Biochemist: The target is a response regulator from Chelativorans, possibly a single domain of it: MNQVLVVADSPILRIVVARTLERIYLKPIPVRPDVAVTTLASRRPSTVIFDAATDDEFLDPLLAELSRLRRGSQEVLPRVLMIEEPDQEDLKPGFAGLVDARIAKPITPDTLQPVIERLIGR

The starting binder is a nanobody: QVQLVESGGGLVQAEGSLRLSCLVSGDVFELGVLGWYRQAPGKQREFVARIGVFGSTKYADSVRGRFTISKDNSKKTLYLQMGSLQPEDTAVYYCRLVAFGIYWGQGTQVTVSS

A model of the two together, with the target as the first chain:
């Protein structure tokens, strides 16, 4: 239950998020978007962090599977954190209510860590 | 196992219409982004249209206004309505699904004669 899927096309963003997770003893699973849904299904992380700049072709299936998993859970899991551009518009209406927390770019380990800790109830 | 089977291709005169279908087996249809690609002889496969999980659409500029992508979740079928067909639309048309992987159909031939 300490695995966190990290979905981003940017290698730098994957590294920053992974290092932040390691600071607080979580296990990052950093992936490119094209394998995100497959990894979600096989690793079954309790938390997903995704970059909202991800191409819709890969983001839509990821969000759809997350919505399906949360509907089937008595606990609202996986928990979902969206990394967004400073002026990011809301997700498409079909995904309303899916995101538990948001953080705007640019991110650092210091700005991200408290958001993750609050998300997972630490 | 996911399989995609295209149908509805054939020979049509210029300015004519065709409707392509893609039947998807497996329980991934509603999770997927579905699309059509085409490949003319001697050319690379190119994007035609795609439809998102909740129905948003995107089209290649060369087909915008002439082609319409749609889907029927109950029939697990993706459609491409092609109108005002031109000889340049001649190609093998492939169905693509992106969900727990990237899946392609075997293709259906569309030939537009002048």
């Amino acid at each position: 239950m300490n695995q966190v899927l990290v979905v981003a096309d940017s290698p730098i963003l994957r590294i920053v998020v992974a290092r932040t997770l390691e600071r607080i003893y979580l296990k990052p699973i950093p992936v490119r978007p094209d394998v995100a849904v497959t990894t979600l299904a096989s690793r079954r992380p309790s938390t997903v962090i995704f970059d909202a700049a991800t191409d819709d072709e890969f983001l839509d299936p990821l969000l759809a599977e997350l919505s399906r998993l949360r509907r089937g859970s008595q606990e609202v899991l996986p928990r979902v954190l969206m990394i967004e551009e400073p002026d990011q518009e809301d997700l498409k209406p079909g995904f309303a209510g899916l995101v538990d927390a948001r953080i705007a770019k640019p991110i650092t380990p210091d700005t991200l860590q408290p958001v993750i800790e609050r998300l997972i109830g630490r | 196992q996911v399989q995609l089977v295209e149908s509805g291709g054939g020979l049509v005169q210029a300015e004519g219409s065709l409707r392509l279908s893609c039947l998807v087996s497996g329980d991934v249809f509603e999770l997927g982004v579905l699309g059509w690609y085409r490949q003319a002889p001697g050319k690379q496969r190119e994007f035609v249209a795609r439809i998102g999980v909740f129905g948003s659409t995107k089209y290649a500029d060369s087909v915008r206004g002439r082609f319409t992508i749609s889907k029927d979740n109950s029939k697990k079928t993706l459609y491409l309505q092609m109108g005002s067909l031109q000889p340049e639309d001649t190609a093998v048309y492939y169905c693509r699904l992106v969900a727990f992987g990237i899946y392609w159909g075997q293709g259906t031939q569309v030939t537009v004669s002048s």

Where does it sit?

Structural biologist: On a largely helical surface, where acidic target residues such as D55, E57 and D60 lie among nonpolar ones such as V37, F58, P61 and F95. Every structure here is modelled, and every outcome is predicted from those models rather than measured. Numbering is sequential along each chain, with no antibody scheme.

Biochemist: Does the binder variant V33->F/F54->S gain or lose affinity?

Structural biologist: It loses a great deal of predicted affinity. V33 in CDR1 lies against target E57, D60 and P61, and F54 in CDR2 covers target G94 and F95. The variant cannot be placed reliably, so neither change can be singled out.

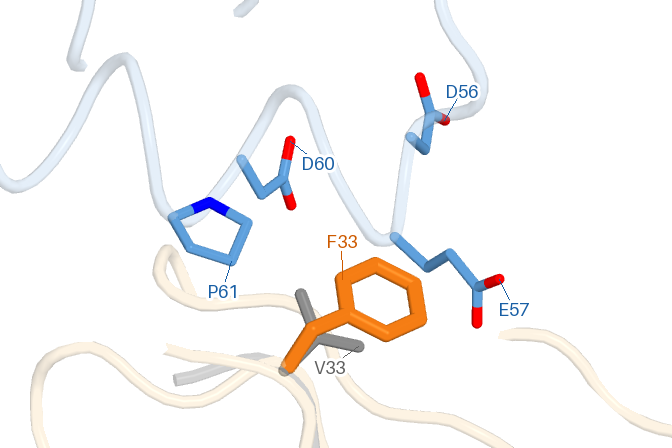
V33->F, with the old side chain gray, the new one orange, and target E57, D60 and P61 blue. Throughout, dashed lines are the polar contacts of just the one model drawn; a bond that most other predictions lack is treated as absent in the text.

Biochemist: Is R50->M/A99->G deleterious to binding?

Structural biologist: Yes, severely, in the prediction. R50 in CDR2 forms a salt bridge with target D55, while A99 in CDR3 only grazes target V37 and P61. Losing the charge is a plausible cause, but no dependable complex emerges to show it.

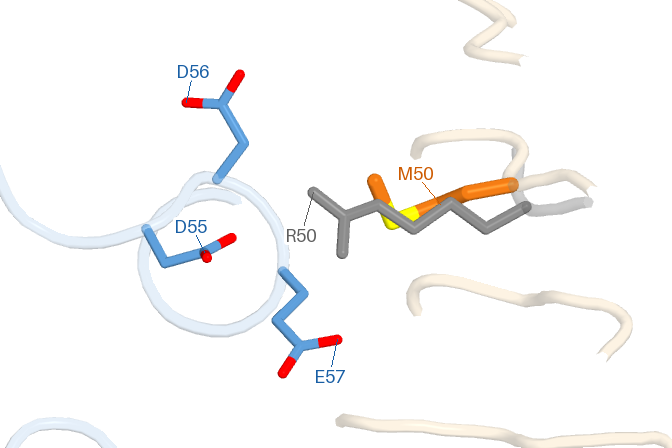
R50->M beside target D55, D56 and E57.

Biochemist: Good or bad for binding: L31->M?

Structural biologist: Good, as modelled. In CDR1, leucine touches target A64 and E65, whereas methionine rests on target P61, perhaps reaching it because its chain is flexible and unbranched. This becomes the working design, on which new changes are made.

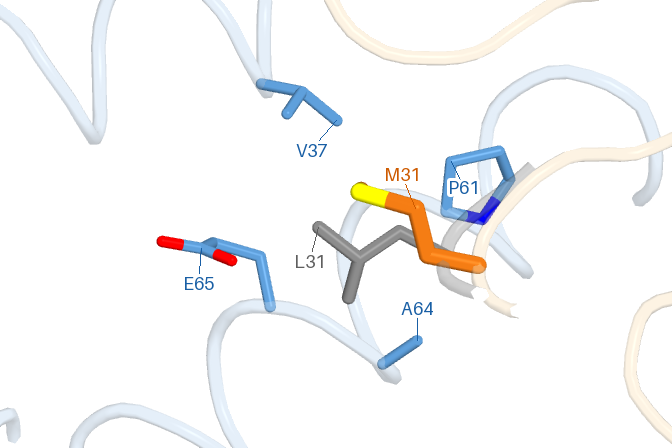
L31->M near target P61, A64 and E65.

Biochemist: Does affinity rise or fall with S56->D/R96->K?

Structural biologist: It is predicted to rise, and both changes are kept. In CDR2, serine's hydrogen bond to target K92 becomes a salt bridge, although the aspartate sits near the like charges of target D56 and D60. In CDR3, lysine preserves arginine's bridge to target E57.

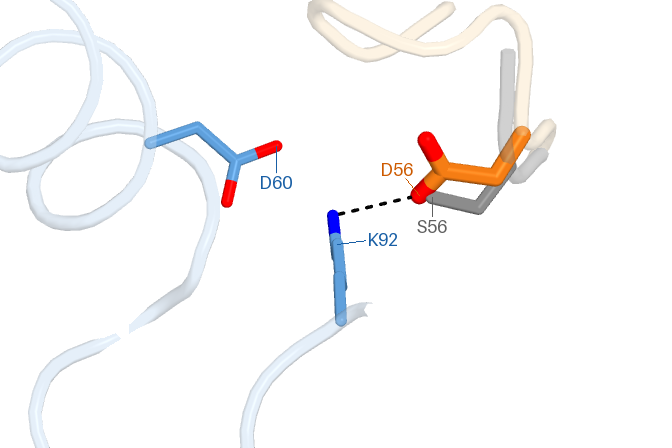
S56->D beside target D60 and K92.

Biochemist: Is F54->S harmful on its own?

Structural biologist: Yes, predicted binding weakens, so F54 stays. Its ring lies against target K92, G94 and F95, while serine finds no lasting partner. That target loop seems to favor nonpolar contact here.

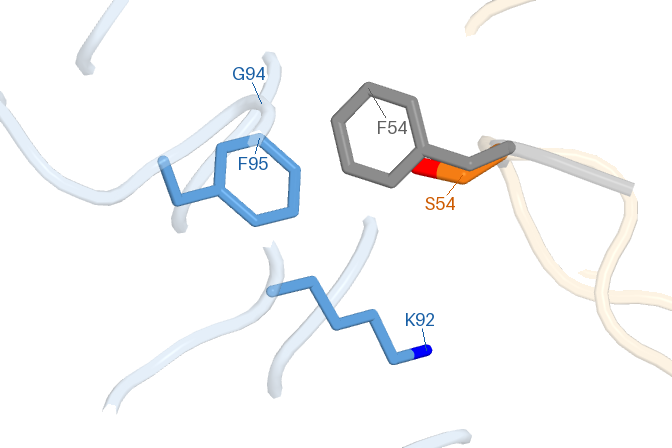
F54->S facing target K92, G94 and F95.

Biochemist: Is the reversal K96->R good or bad?

Structural biologist: Neither, by prediction, and K96 stays. Both cations pair with target E57, which points to S56->D as the source of the earlier joint gain.

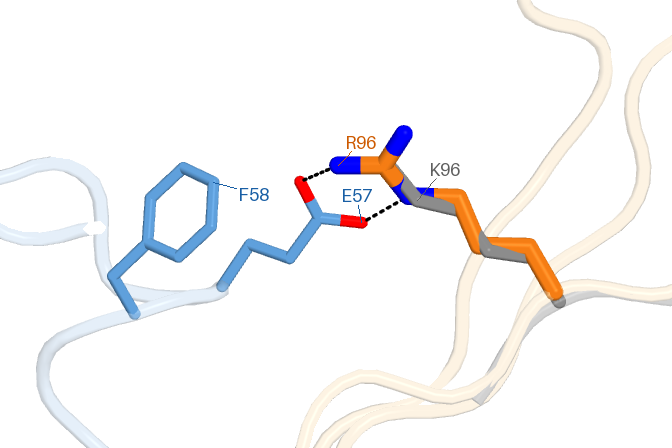
K96->R beside target E57 and F58.

Biochemist: Does F54->P gain or lose affinity?

Structural biologist: It gains predicted affinity and joins the working design. Proline gives up target G94 but still touches target K92 and F95. Binder V53 gains a backbone hydrogen bond to target D60 and contact with target F95, and binder K58 bridges to target D56. Proline's restricted backbone may hold CDR2 in a shape that helps its neighbors.

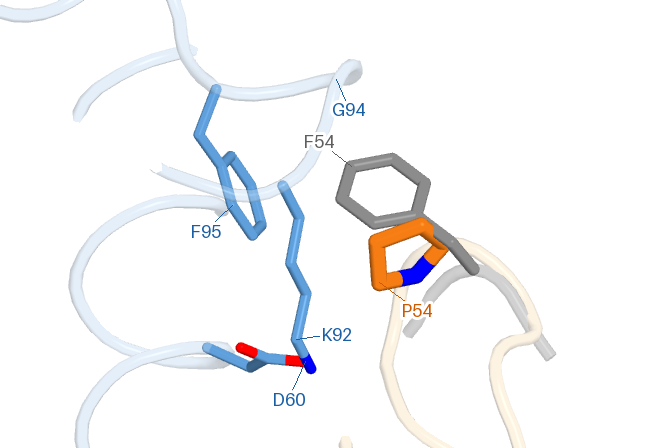
F54->P among target D60, K92, G94 and F95.

Biochemist: Is V33->T/P54->F deleterious?

Structural biologist: Yes, the computed loss is large. Threonine hydrogen-bonds to the backbone of target E57 but leaves target D60. Phenylalanine regains target G94, while binder V53 loses both its new interactions. Undoing the proline probably contributes, and threonine's share is unclear.

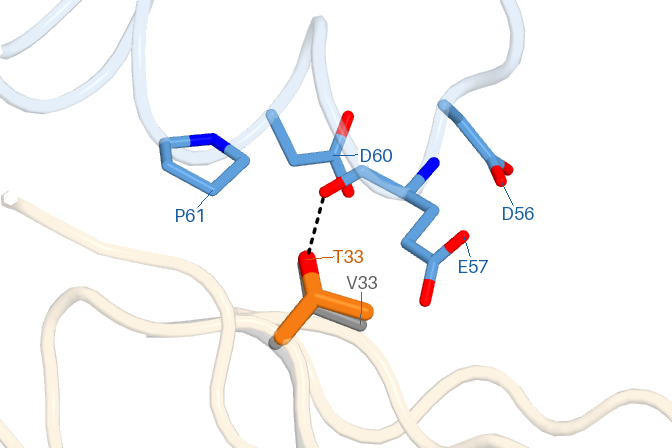
V33->T near target E57, D60 and P61.

Biochemist: Good or bad: I102->Y?

Structural biologist: Bad, as predicted. This CDR3 isoleucine leans on target F58, and tyrosine reaches target D34 as well. However, binder K58 loses its salt bridge and binder F100 its backbone hydrogen bond to target T38, so accommodating the ring may shift the interface.

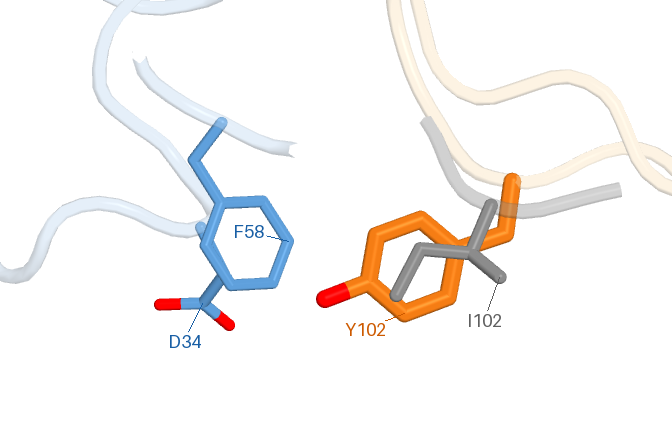
I102->Y beside target D34 and F58.

Biochemist: What happens to affinity with M31->F?

Structural biologist: It is expected to fall. The ring meets target R68 instead of P61, and binder F100 again loses its bond to target T38. A rigid aromatic apparently cannot settle where methionine does.

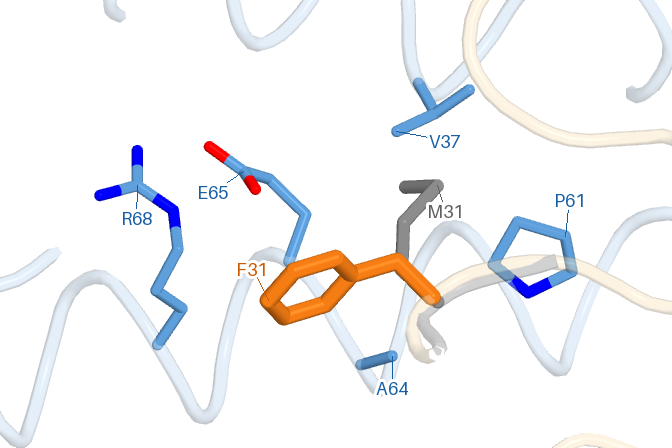
M31->F near target P61, A64, E65 and R68.

Biochemist: Does the binder change D56->Y hurt binding?

Structural biologist: Yes, badly, in the model. Tyrosine still touches target K92 but cannot form a salt bridge, and binder R50 loses a bridge to target D56. Charge pairing appears to matter more here than contact alone.

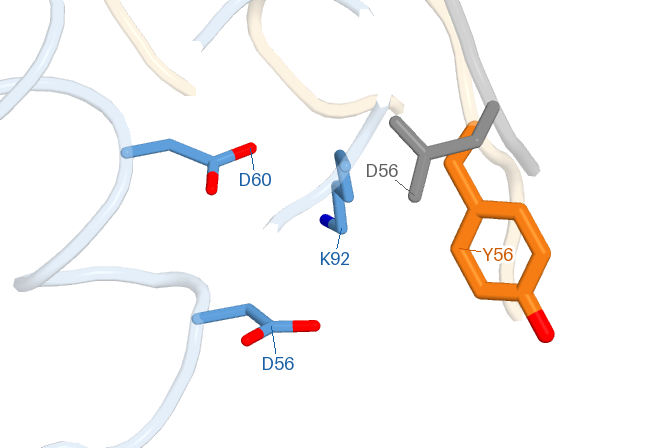
Binder D56->Y beside target D56, D60 and K92.

Biochemist: With P54 in place, is K96->R good or bad?

Structural biologist: Again neither, according to the prediction. The bridge to target E57 survives with either side chain, and the working design keeps lysine.

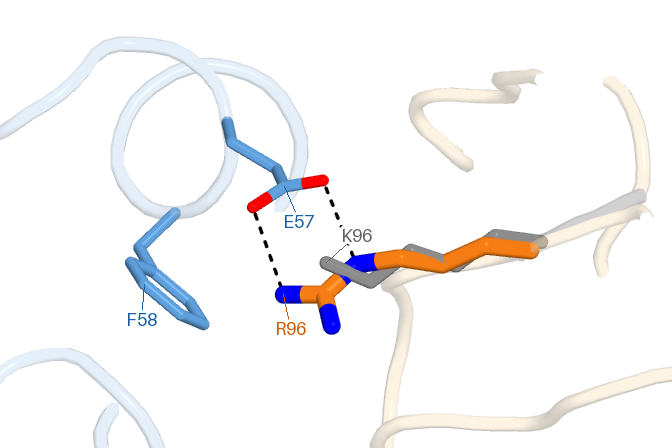
K96->R next to target E57 and F58.

Biochemist: Does M31->L/P54->Q gain or lose affinity?

Structural biologist: It is predicted to lose heavily. Leucine trades target P61 for A64. Glutamine hydrogen-bonds to the backbone of target G94 but leaves target K92, while binder V53 loses target F95 and binder K58 its bridge. Two helpful changes are removed together, so both may contribute.

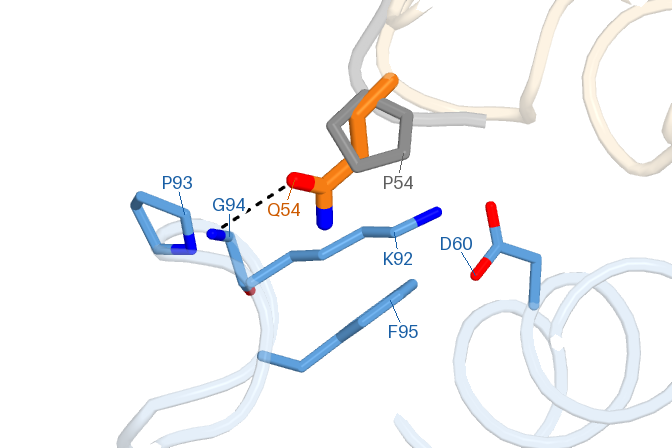
P54->Q facing target K92, G94 and F95.

Biochemist: Is V33->N/D56->W deleterious?

Structural biologist: Yes, strongly so by prediction. Asparagine puts a polar group where valine meets target P61, and tryptophan removes the charge that pairs with target K92. Either could hurt, but the modelled placement is too uncertain to reveal new contacts.

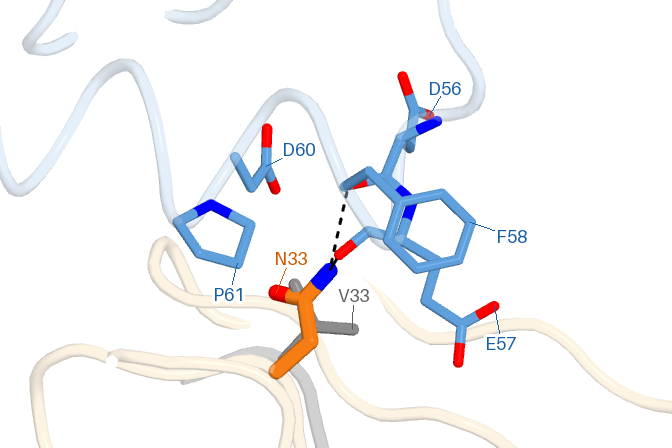
V33->N among target E57, F58, D60 and P61.

Biochemist: Good or bad for binding: A99->Y?

Structural biologist: Neither, as computed, so alanine stays. Where alanine hardly reaches the target, tyrosine rests on target V37 and hydrogen-bonds to target E65. But binder M31 moves from target P61 to A64, E65 and R68, and binder F100 loses target E65, so gains and losses may cancel.

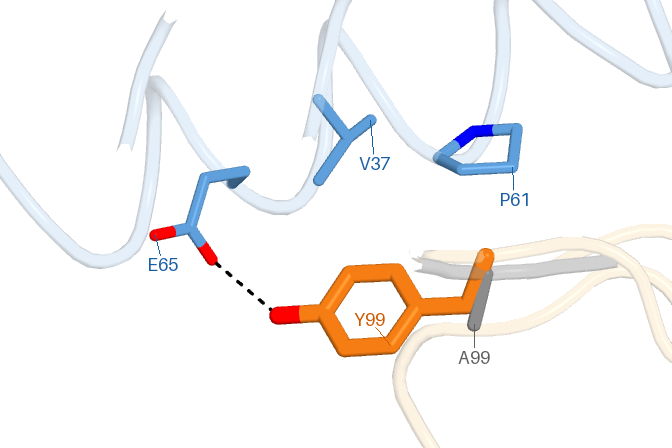
A99->Y near target V37, P61 and E65.

Biochemist: Does V98->F raise or lower affinity?

Structural biologist: It lowers predicted affinity. This CDR3 valine sits against target E57 and F58, and phenylalanine adds target D34 and P61. Yet binder I102 loses target F58 and binder F100 loses target E65, suggesting that the ring displaces its neighbors.

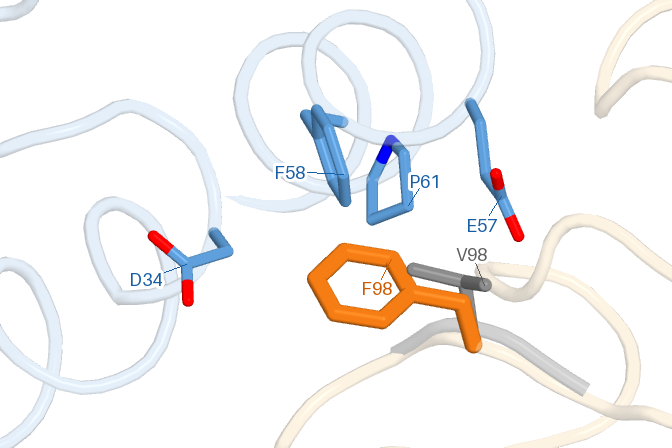
V98->F among target D34, E57, F58 and P61.

Biochemist: Is M31->L/D56->S harmful?

Structural biologist: Yes, the modelled penalty is large. Leucine again sits on target A64 instead of P61, and serine offers target K92 a hydrogen bond in place of a salt bridge. Binder K58, F100 and I102 also lose interactions, and the cost cannot be divided between the two reversals.

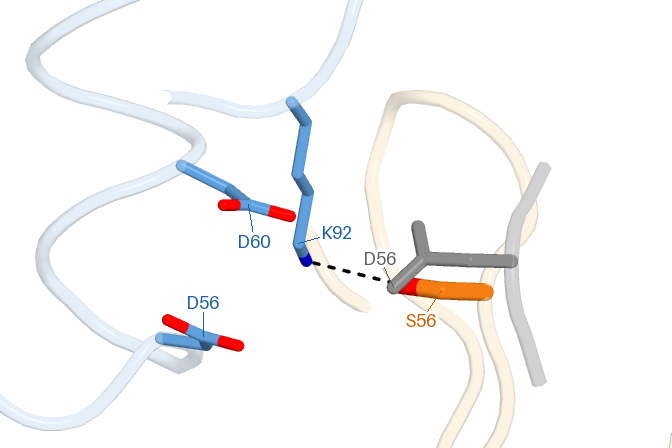
Binder D56->S beside target D56, D60 and K92.

Biochemist: Is V53->P good or bad?

Structural biologist: Bad, in the prediction. Proline touches target D60 and A64, but lacks valine's contact with target F95 and its backbone hydrogen bond to target D60. Proline has no amide hydrogen to donate, which may explain why it suits this CDR2 position less than the adjacent one.

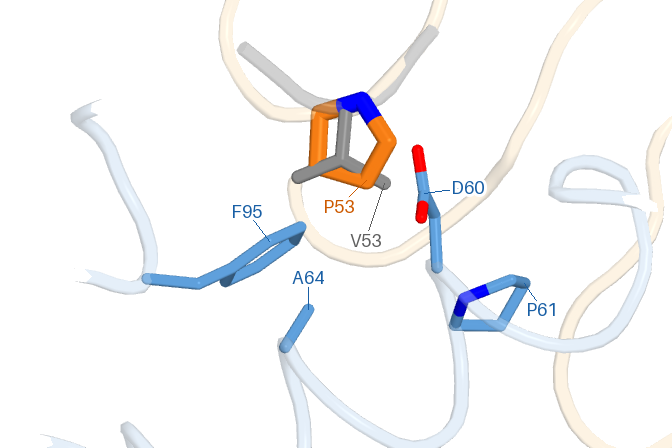
V53->P near target D60, A64 and F95.

Biochemist: Does A99->L gain or lose affinity?

Structural biologist: Predicted affinity drops sharply. Like alanine, leucine only brushes target V37 and P61, while binder M31 loses target P61 and binder F100 loses target E65. Tyrosine causes those losses too, but with new contacts that may compensate. The contacts don't fully explain so large a drop.

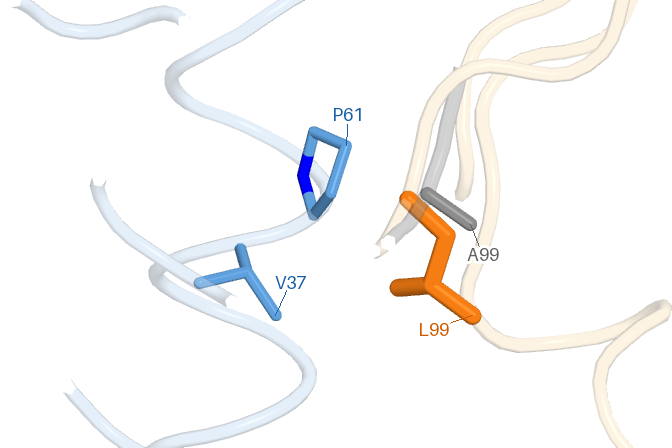
A99->L beside target V37 and P61.

Biochemist: Which design comes out best overall?

Structural biologist: The one carrying L31->M/F54->P/S56->D/R96->K, which has a confidently modelled interface and is predicted to bind far better than the start: QVQLVESGGGLVQAEGSLRLSCLVSGDVFEMGVLGWYRQAPGKQREFVARIGVPGDTKYADSVRGRFTISKDNSKKTLYLQMGSLQPEDTAVYYCKLVAFGIYWGQGTQVTVSS

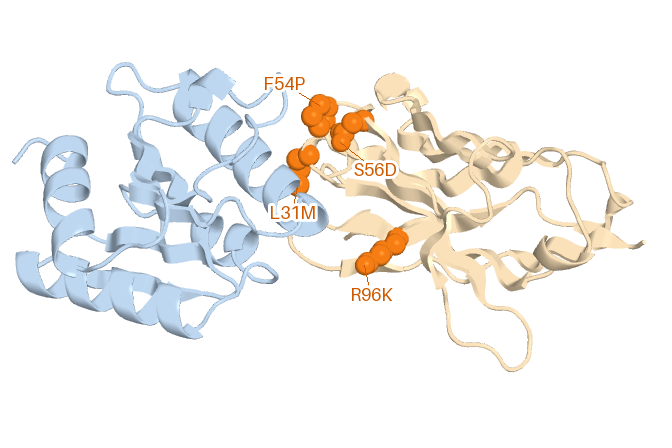
The final complex, with the target pale blue, the binder pale orange and the changed side chains as orange spheres.

Biochemist: So what does this target want from a binder?

Structural biologist: The predictions favor complementary charges: binder R50 facing target D55 and D56, binder K58 facing target D56, lysine or arginine at 96 facing target E57, and aspartate at 56 facing target K92.

Around these, they favor nonpolar side chains that fit together. In CDR1, flexible M31 and small V33 rest on target P61. In CDR2, P54 and V53 meet target F95, with the valine's backbone bonding to target D60. In CDR3, V98 and I102 share target F58, while F100 covers target V37, A41 and E65.

They disfavor aromatics at binder positions 31, 98 and 102, proline at 53, serine at 54, leucine at 99 and loss of the charge at 56. A larger side chain that touches more of the target brings no predicted gain here when its neighbors lose their own contacts.